Editing a nanobody against a Thermoclostridium caenicola WXG protein

The target was a Thermoclostridium caenicola protein annotated as "proteins of 100 residues with WXG", possibly represented here by a single domain.

Target sequence: MKMHVDPDRIEELGRQLKNFSYNIEDMYQYVYNMVTRLVETVEAKYHESYVRANTRALKEALGRLRNNTETAYRNLQDLAMFAINSASGYREKEYQIANRSRKTHWKHRNR

Starting nanobody, numbered sequentially along the chain: QVQLQESGGGLVQAGGSLRLSCAASGSIFSFIIMGWYRQAPGKEREFVAAISIFGRTNYADSVKGRFTISRDNAKNTVYLQMNSLKPEDTAVYYCAVLENPTYHAGYWGQGTQVTVSS

Backbone model:
């Protein structure tokens, strides 16, 4: 284990957050399919204006859900990328520390 | 109830580029995953690319790195930018609305011919 940061673990968490954002998108797709199939079924069977008003309200609610879900999706994507980029930064810093130590040791021994 | 209208096909020399467009009309609920398929003469229709409502993309291996799918949700339009075209890309290209998670098409457009000459 590295001193107090494990870049591999941070990167893994980033990948898990990205996969979770895909699950949120898939869940919205499931809800979308359920609601649209319901609307199509109801509108095919019933032709009264109040039915169209009710299904219009459902479509509008689905639209609001889409916007909220997309915001959550993008925030999770941003968090995932932040974690992945942070892991890369920690690895670079560790490489430079190890390389500088190795060069210093080599230079000392090679007189 | 969904109408898909492709455009942008044509004749282009190998190495060239084309941009296909697909405008969707009808029920807004039909446009959540959109994509492209193609069918060359004597071959089965094959998947090319898909894009989800939030912009997640998937590509066939044969077009990765050469084709880019994008969408404009305000216009209910999906685009396929095709670069570095090869004669084997010659086909009728179909816009599609796809079902998650299988990415099987539920609705098809009329198709647009793309011909890549040597």
């Amino acid at each position: 284990m590295k001193m107090h940061v494990d870049p591999d673990r941070i990167e893994e968490l980033g990948r898990q957050l990205k996969n979770f954002s895909y699950n949120i998108e898939d869940m919205y797709q499931y809800v979308y399919n359920m609601v649209t199939r319901l609307v199509e079924t109801v509108e095919a069977k019933y032709h009264e204006s109040y039915v169209r008003a009710n299904t219009r309200a459902l479509k509008e609610a689905l639209g609001r859900l889409r916007n909220n879900t997309e915001t959550a999706y993008r925030n999770l994507q941003d968090l995932a990328m932040f974690a992945i980029n942070s892991a890369s930064g920690y690895r670079e810093k560790e490489y430079q520390i190890a390389n500088r130590s190795r060069k210093t040791h080599w230079k000392h021994r090679n007189r | 109830q969904v109408q898909l209208q492709e455009s942008g096909g044509g004749l282009v020399q190998a190495g060239g580029s084309l941009r296909l467009s697909c405008a969707a009309s009808g029920s807004i609920f039909s446009f959540i995953i959109m994509g492209w398929y193609r069918q060359a003469p004597g071959k089965e229709r094959e998947f090319v690319a898909a894009i989800s409502i939030f912009g997640r993309t998937n590509y066939a291996d044969s077009v990765k790195g050469r084709f880019t799918i994008s969408r404009d949700n305000a216009k209910n339009t999906v685009y396929l930018q095709m670069n570095s075209l090869k004669p084997e890309d010659t086909a009728v290209y179909y816009c599609a609305v796809l079902e998650n998670p299988t990415y099987h098409a539920g609705y098809w457009g009329q198709g647009t011919q793309v011909t890549v000459s040597s």

Every structure and binding outcome described here was predicted by computation, and none was measured.

The first variant changed Phe31 to Tyr in the binder's CDR1 loop and left predicted binding about the same. Both rings only grazed the target's Tyr32. Elsewhere, binder Ser27 gained a hydrogen bond to target Glu40, while binder Arg56 and Asn100 lost their polar links to target Asp26. The starting design remained the current lead.

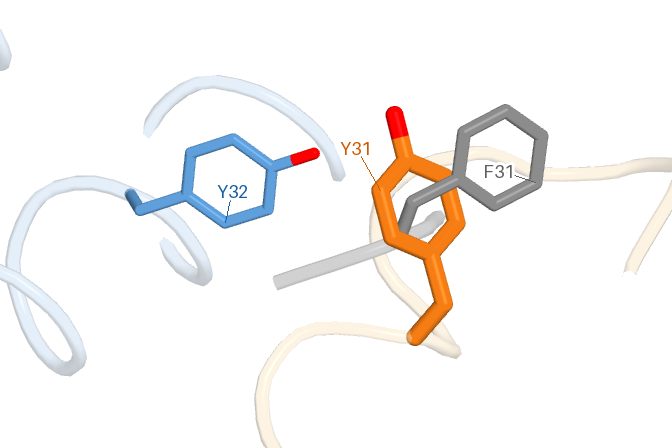
Phe31 to Tyr beside target Tyr32, with the old side chain gray, the new one orange and target residues blue. These views use one predicted model apiece and draw its polar contacts as dashes; the text counts only contacts that most of the models share.

Changing Phe29 to Asp, also in CDR1, brought no appreciable predicted gain or loss, and the edit was not kept. Phenylalanine had rested against target Tyr32, Thr36 and Lys59. Aspartate retained only the packing and backbone hydrogen bond with Tyr32, which suggested that the ring's wider reach contributed little.

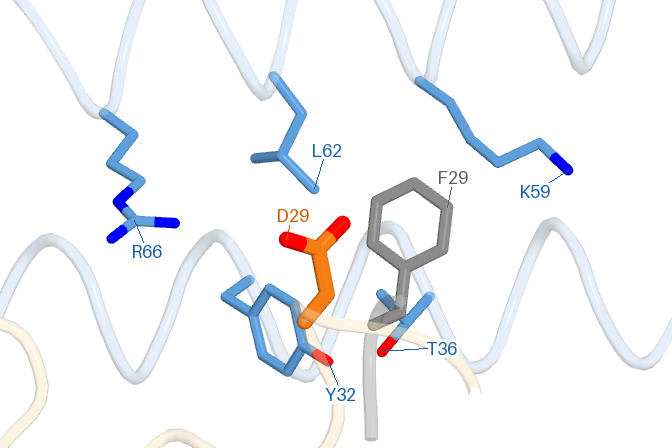
Phe29 to Asp, with target Tyr32, Thr36, Lys59, Leu62 and Arg66.

In CDR2, Phe54 to His produced a large predicted loss. Phenylalanine had lain against the target's helical residues Glu25, Thr69, Glu70 and Tyr73, with backbone hydrogen bonds to Glu25 and Arg74. The variant could not be placed reliably on the target. A smaller, more polar ring may have been a poor match for this surface.

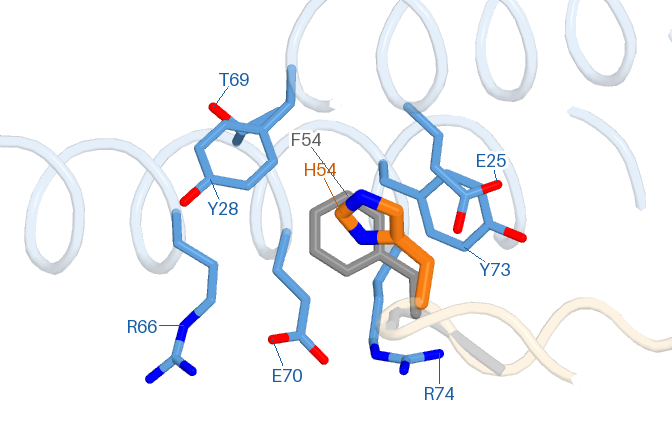
Phe54 to His, overlaid on the earlier pose, among target Glu25, Thr69, Glu70 and Tyr73.

Arg56 to Phe, in the same loop, was predicted to weaken binding greatly. Arginine had formed salt bridges with target Glu25 and Asp26 while leaning on Tyr22. No dependable pose emerged with phenylalanine, plausibly because a neutral ring cannot pair with two carboxylates.

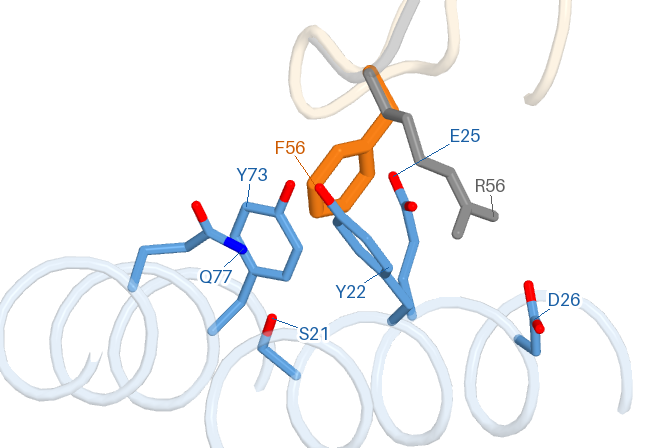
Arg56 to Phe, overlaid on the earlier pose, near target Tyr22, Glu25 and Asp26.

The next variant combined Phe31 to Asp in CDR1 with Ser52 to Thr in CDR2, for a predicted gain. Where phenylalanine had scarcely reached the target, aspartate formed a salt bridge with Arg66, hydrogen-bonded to Tyr28, packed against Tyr32 and Arg66, and made a backbone hydrogen bond to Tyr32. Threonine, one methyl group larger than serine, kept the hydrogen bond to target Glu25 and added packing against it. Binder Asn100 lost its hydrogen bond to target Asp26. The two edits' shares could not be separated, and both were carried into the current lead.

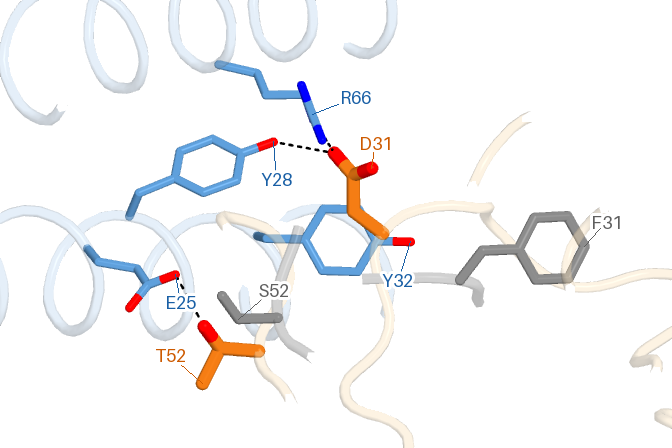
Phe31 to Asp and Ser52 to Thr, with target Glu25, Tyr28, Tyr32 and Arg66.

Asp31 to Asn was predicted to strengthen binding further. The neutral amide exchanged the salt bridge for a hydrogen bond to target Arg66, kept the bond to Tyr28 and still lay against Tyr32. Its backbone bond moved from target Tyr32 to Gln29. The backbone of binder Ser30 switched from target Tyr32 to Arg66, and binder Ile53 gained packing on target Glu25. Position 31 thus appeared to benefit from a compact hydrogen-bonding group without needing a charge. This variant became the current lead.

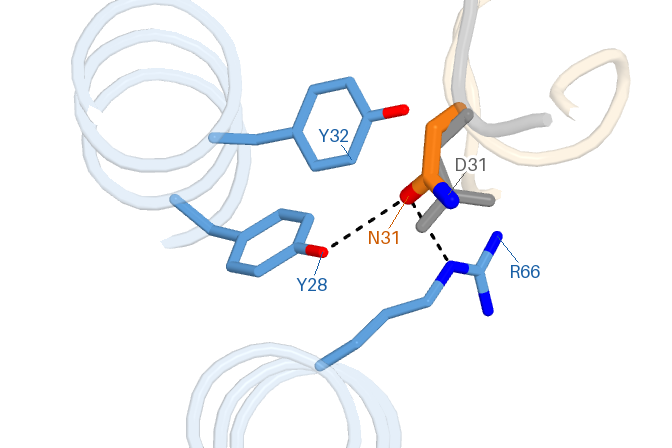
Asp31 to Asn, with target Tyr28, Tyr32 and Arg66.

Pairing Phe54 to Tyr with Arg56 to Ser gave a large predicted loss, and the complex had no convincing pose. The first edit added a hydroxyl to a closely surrounded ring, which by now also touched target Arg66. The second removed the charge that had paired with target Glu25 and Asp26. Either could have been responsible, so tyrosine at 54 could not be judged on its own.

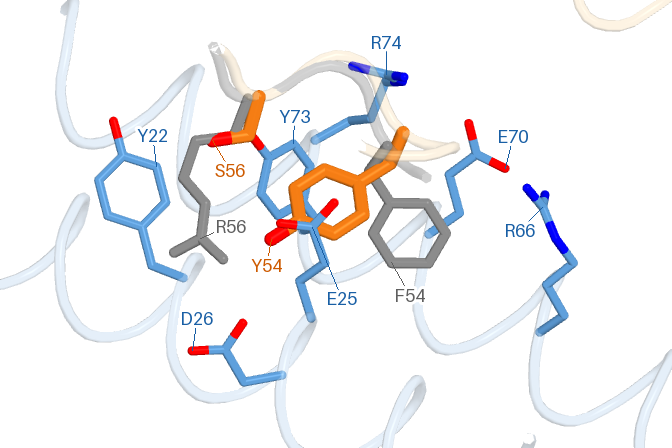
Phe54 to Tyr and Arg56 to Ser, overlaid on the earlier pose, near target Tyr22, Glu25, Asp26 and Tyr73.

Phe54 to His, made this time in the current lead, was predicted to weaken binding severely. Phenylalanine's broad contact with target Glu25, Arg66, Thr69, Glu70 and Tyr73 gave way to an uncertain placement. The edits at 31 and 52 had not made histidine tolerable, suggesting that an aromatic ring alone was insufficient.

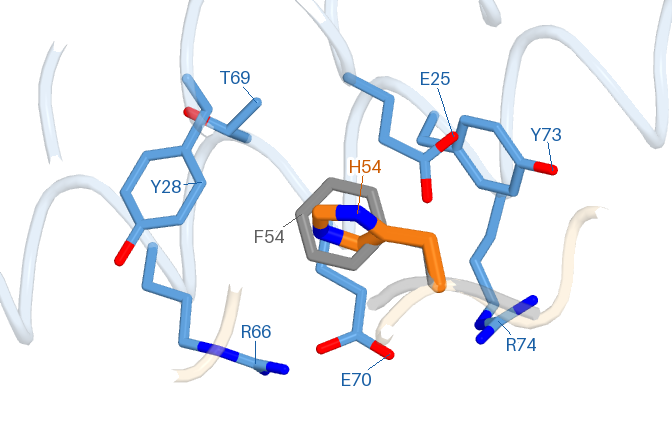
Phe54 to His, overlaid on the earlier pose, with target Glu25, Arg66, Glu70 and Tyr73.

With Phe54 to Leu, the predicted loss was large, and no pose could be trusted. Leucine is nonpolar like phenylalanine but lacks its broad, flat face, so it probably could not cover the same patch between target Glu25 and Tyr73.

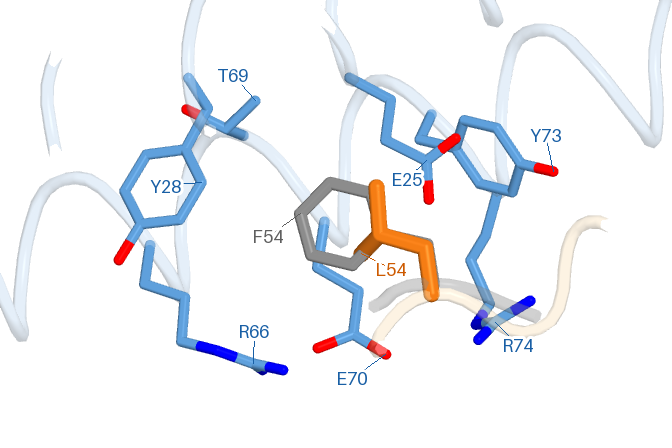
Phe54 to Leu, overlaid on the earlier pose, with target Glu25, Arg66, Glu70 and Tyr73.

Arg56 to Tyr led to a steep predicted loss and left the binder's position unresolved. Tyrosine can donate a hydrogen bond, but it cannot reproduce arginine's salt bridges to target Glu25 and Asp26. Together with the phenylalanine result, this pointed to a need for positive charge, or for arginine's flexible reach.

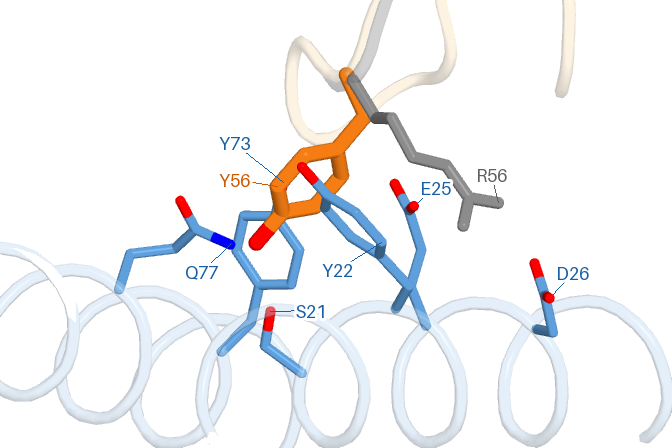
Arg56 to Tyr, overlaid on the earlier pose, near target Tyr22, Glu25 and Asp26.

A variant carrying Ser30 to Arg in CDR1 and Phe54 to Val in CDR2 was predicted to weaken binding sharply. It yielded no reliable pose. Serine's backbone had bonded to target Arg66, so the first edit may have brought like charges together. Valine offered far less surface than the ring it replaced. The other results at 54 made valine a likely cause, although neither edit was isolated.

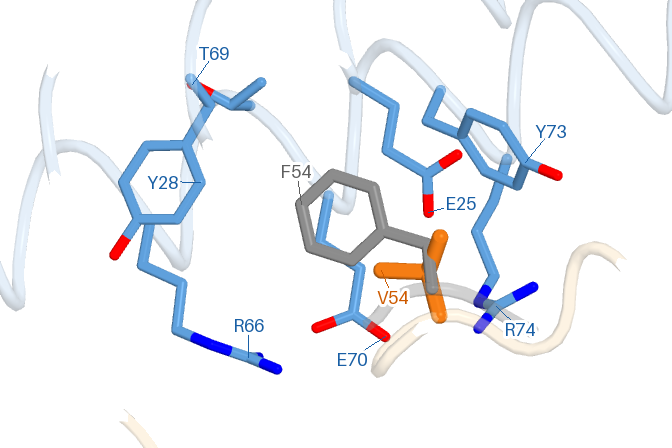
Phe54 to Val, overlaid on the earlier pose, with target Glu25, Thr69, Glu70 and Tyr73.

Ser30 to Thr made no real difference to predicted binding, and serine was retained. Both residues bonded to target Arg66 through the backbone, and the extra methyl group found no new contact.

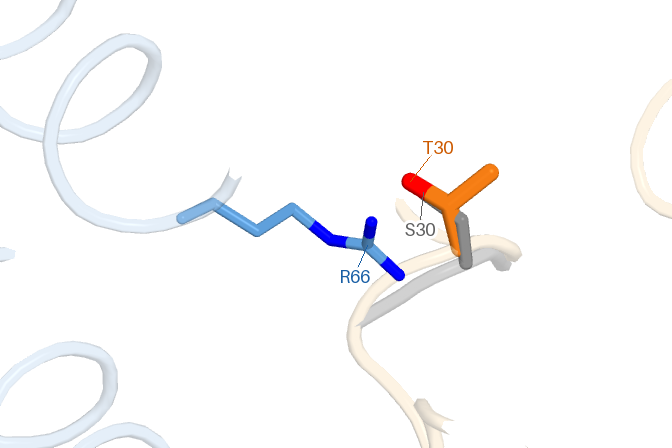
Ser30 to Thr beside target Arg66.

In CDR3, Asn100 to Tyr delivered a predicted gain. Asparagine had been touching only target Gln29. Tyrosine spread across target Asp26, Gln29 and Tyr30, hydrogen-bonded to the backbone of Asp26, and used its own backbone to bond to target Asn33. A large ring with a polar tip seemed well suited to this stretch of helix, offering both packing and hydrogen bonding. The edit joined the current lead.

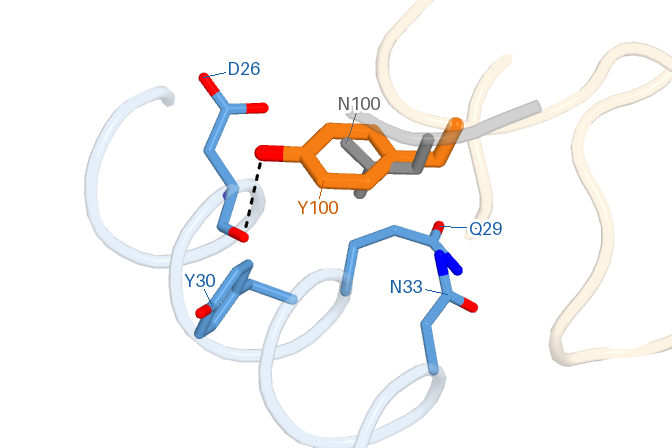
Asn100 to Tyr, with target Asp26, Gln29, Tyr30 and Asn33.

Thr52 to Asn in CDR2, together with His104 to Arg in CDR3, was predicted to weaken binding. Asparagine still lay against target Glu25 but lacked threonine's hydrogen bond to it, and binder Ile53 lost its packing there too. Neither residue at 104 made a lasting contact with the target. The contacts therefore implicated position 52, though an indirect effect from 104 remained possible. Neither edit was kept.

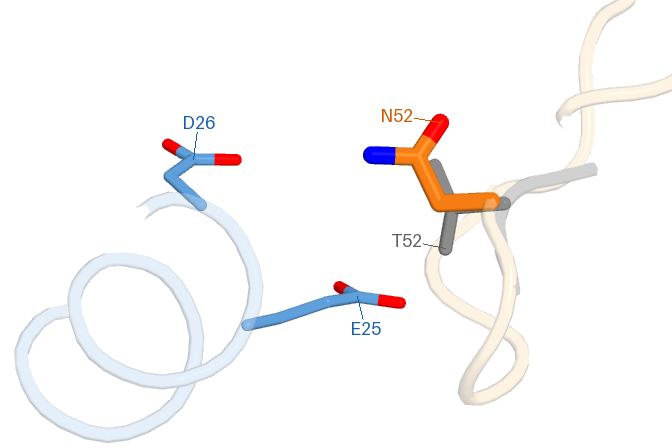
Thr52 to Asn, with target Glu25 and Asp26.

Phe54 to Leu, now in the presence of binder Tyr100, gave a predicted loss, though a milder one than before. This time a pose was obtained, perhaps because Tyr100 helped hold the binder in place. Leucine preserved the backbone bonds to target Glu25 and Arg74 and the packing on Glu25, Glu70 and Tyr73. It missed target Tyr28, Arg66 and Thr69, all of which phenylalanine reached in the current lead, supporting the idea that the ring's breadth mattered.

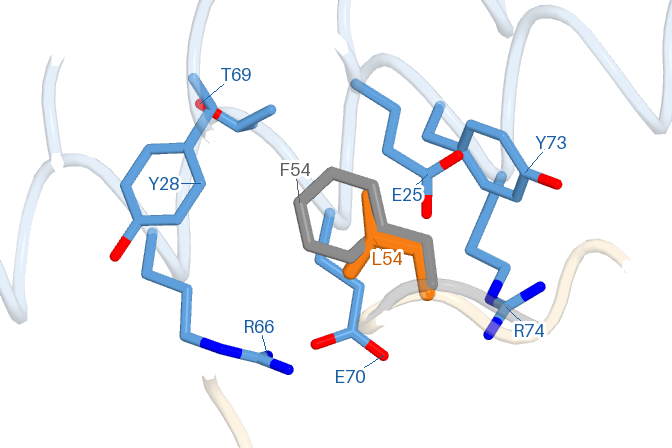
Phe54 to Leu, with target Glu25, Tyr28, Arg66, Thr69, Glu70 and Tyr73.

Phe29 to Val in CDR1 resulted in a predicted loss and was set aside. Phenylalanine no longer had a persistent target contact, and valine made none, so direct contacts did not explain the result. Binder Asn31 did lose its hydrogen bond to target Tyr28, hinting at a shift in the loop. Aspartate had been tolerated at 29 in the starting design, so any such effect may depend on the substitute or on the surrounding residues.

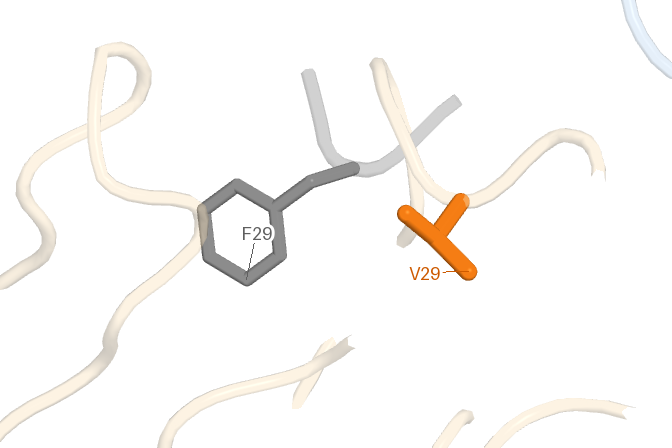
Phe29 to Val, with the old binder overlaid on the new pose and no target residue near enough to be drawn.

The best design overall carried Phe31 to Asn, Ser52 to Thr and Asn100 to Tyr. It showed a large predicted gain over the start, and its interface was modelled with moderate confidence.

Final nanobody: QVQLQESGGGLVQAGGSLRLSCAASGSIFSNIIMGWYRQAPGKEREFVAAITIFGRTNYADSVKGRFTISRDNAKNTVYLQMNSLKPEDTAVYYCAVLEYPTYHAGYWGQGTQVTVSS

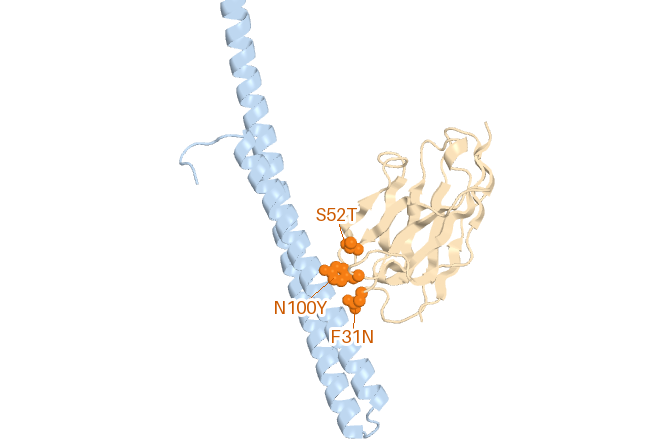
The whole final complex, with the target pale blue, the binder pale orange and side chains that differ from the start as orange spheres.

For this helical surface, the predictions favored a binder anchored by CDR2. Phe54 supplied a broad nonpolar ring against target Glu25, Tyr28, Arg66, Thr69, Glu70 and Tyr73, and Arg56 supplied a positive charge for target Glu25 and Asp26. Position 52 appeared to suit a small hydroxyl-bearing residue that could bond to target Glu25. On either side, the predictions favored a neutral amide at binder position 31, linking target Tyr28 and Arg66, and tyrosine at binder position 100, covering target Asp26, Gln29 and Tyr30. Binder position 30 worked through its backbone and accepted serine or threonine. The predictions argued against smaller or more polar replacements for Phe54, neutral rings in place of Arg56, and valine at 29, even though that position no longer held steady contact with the target.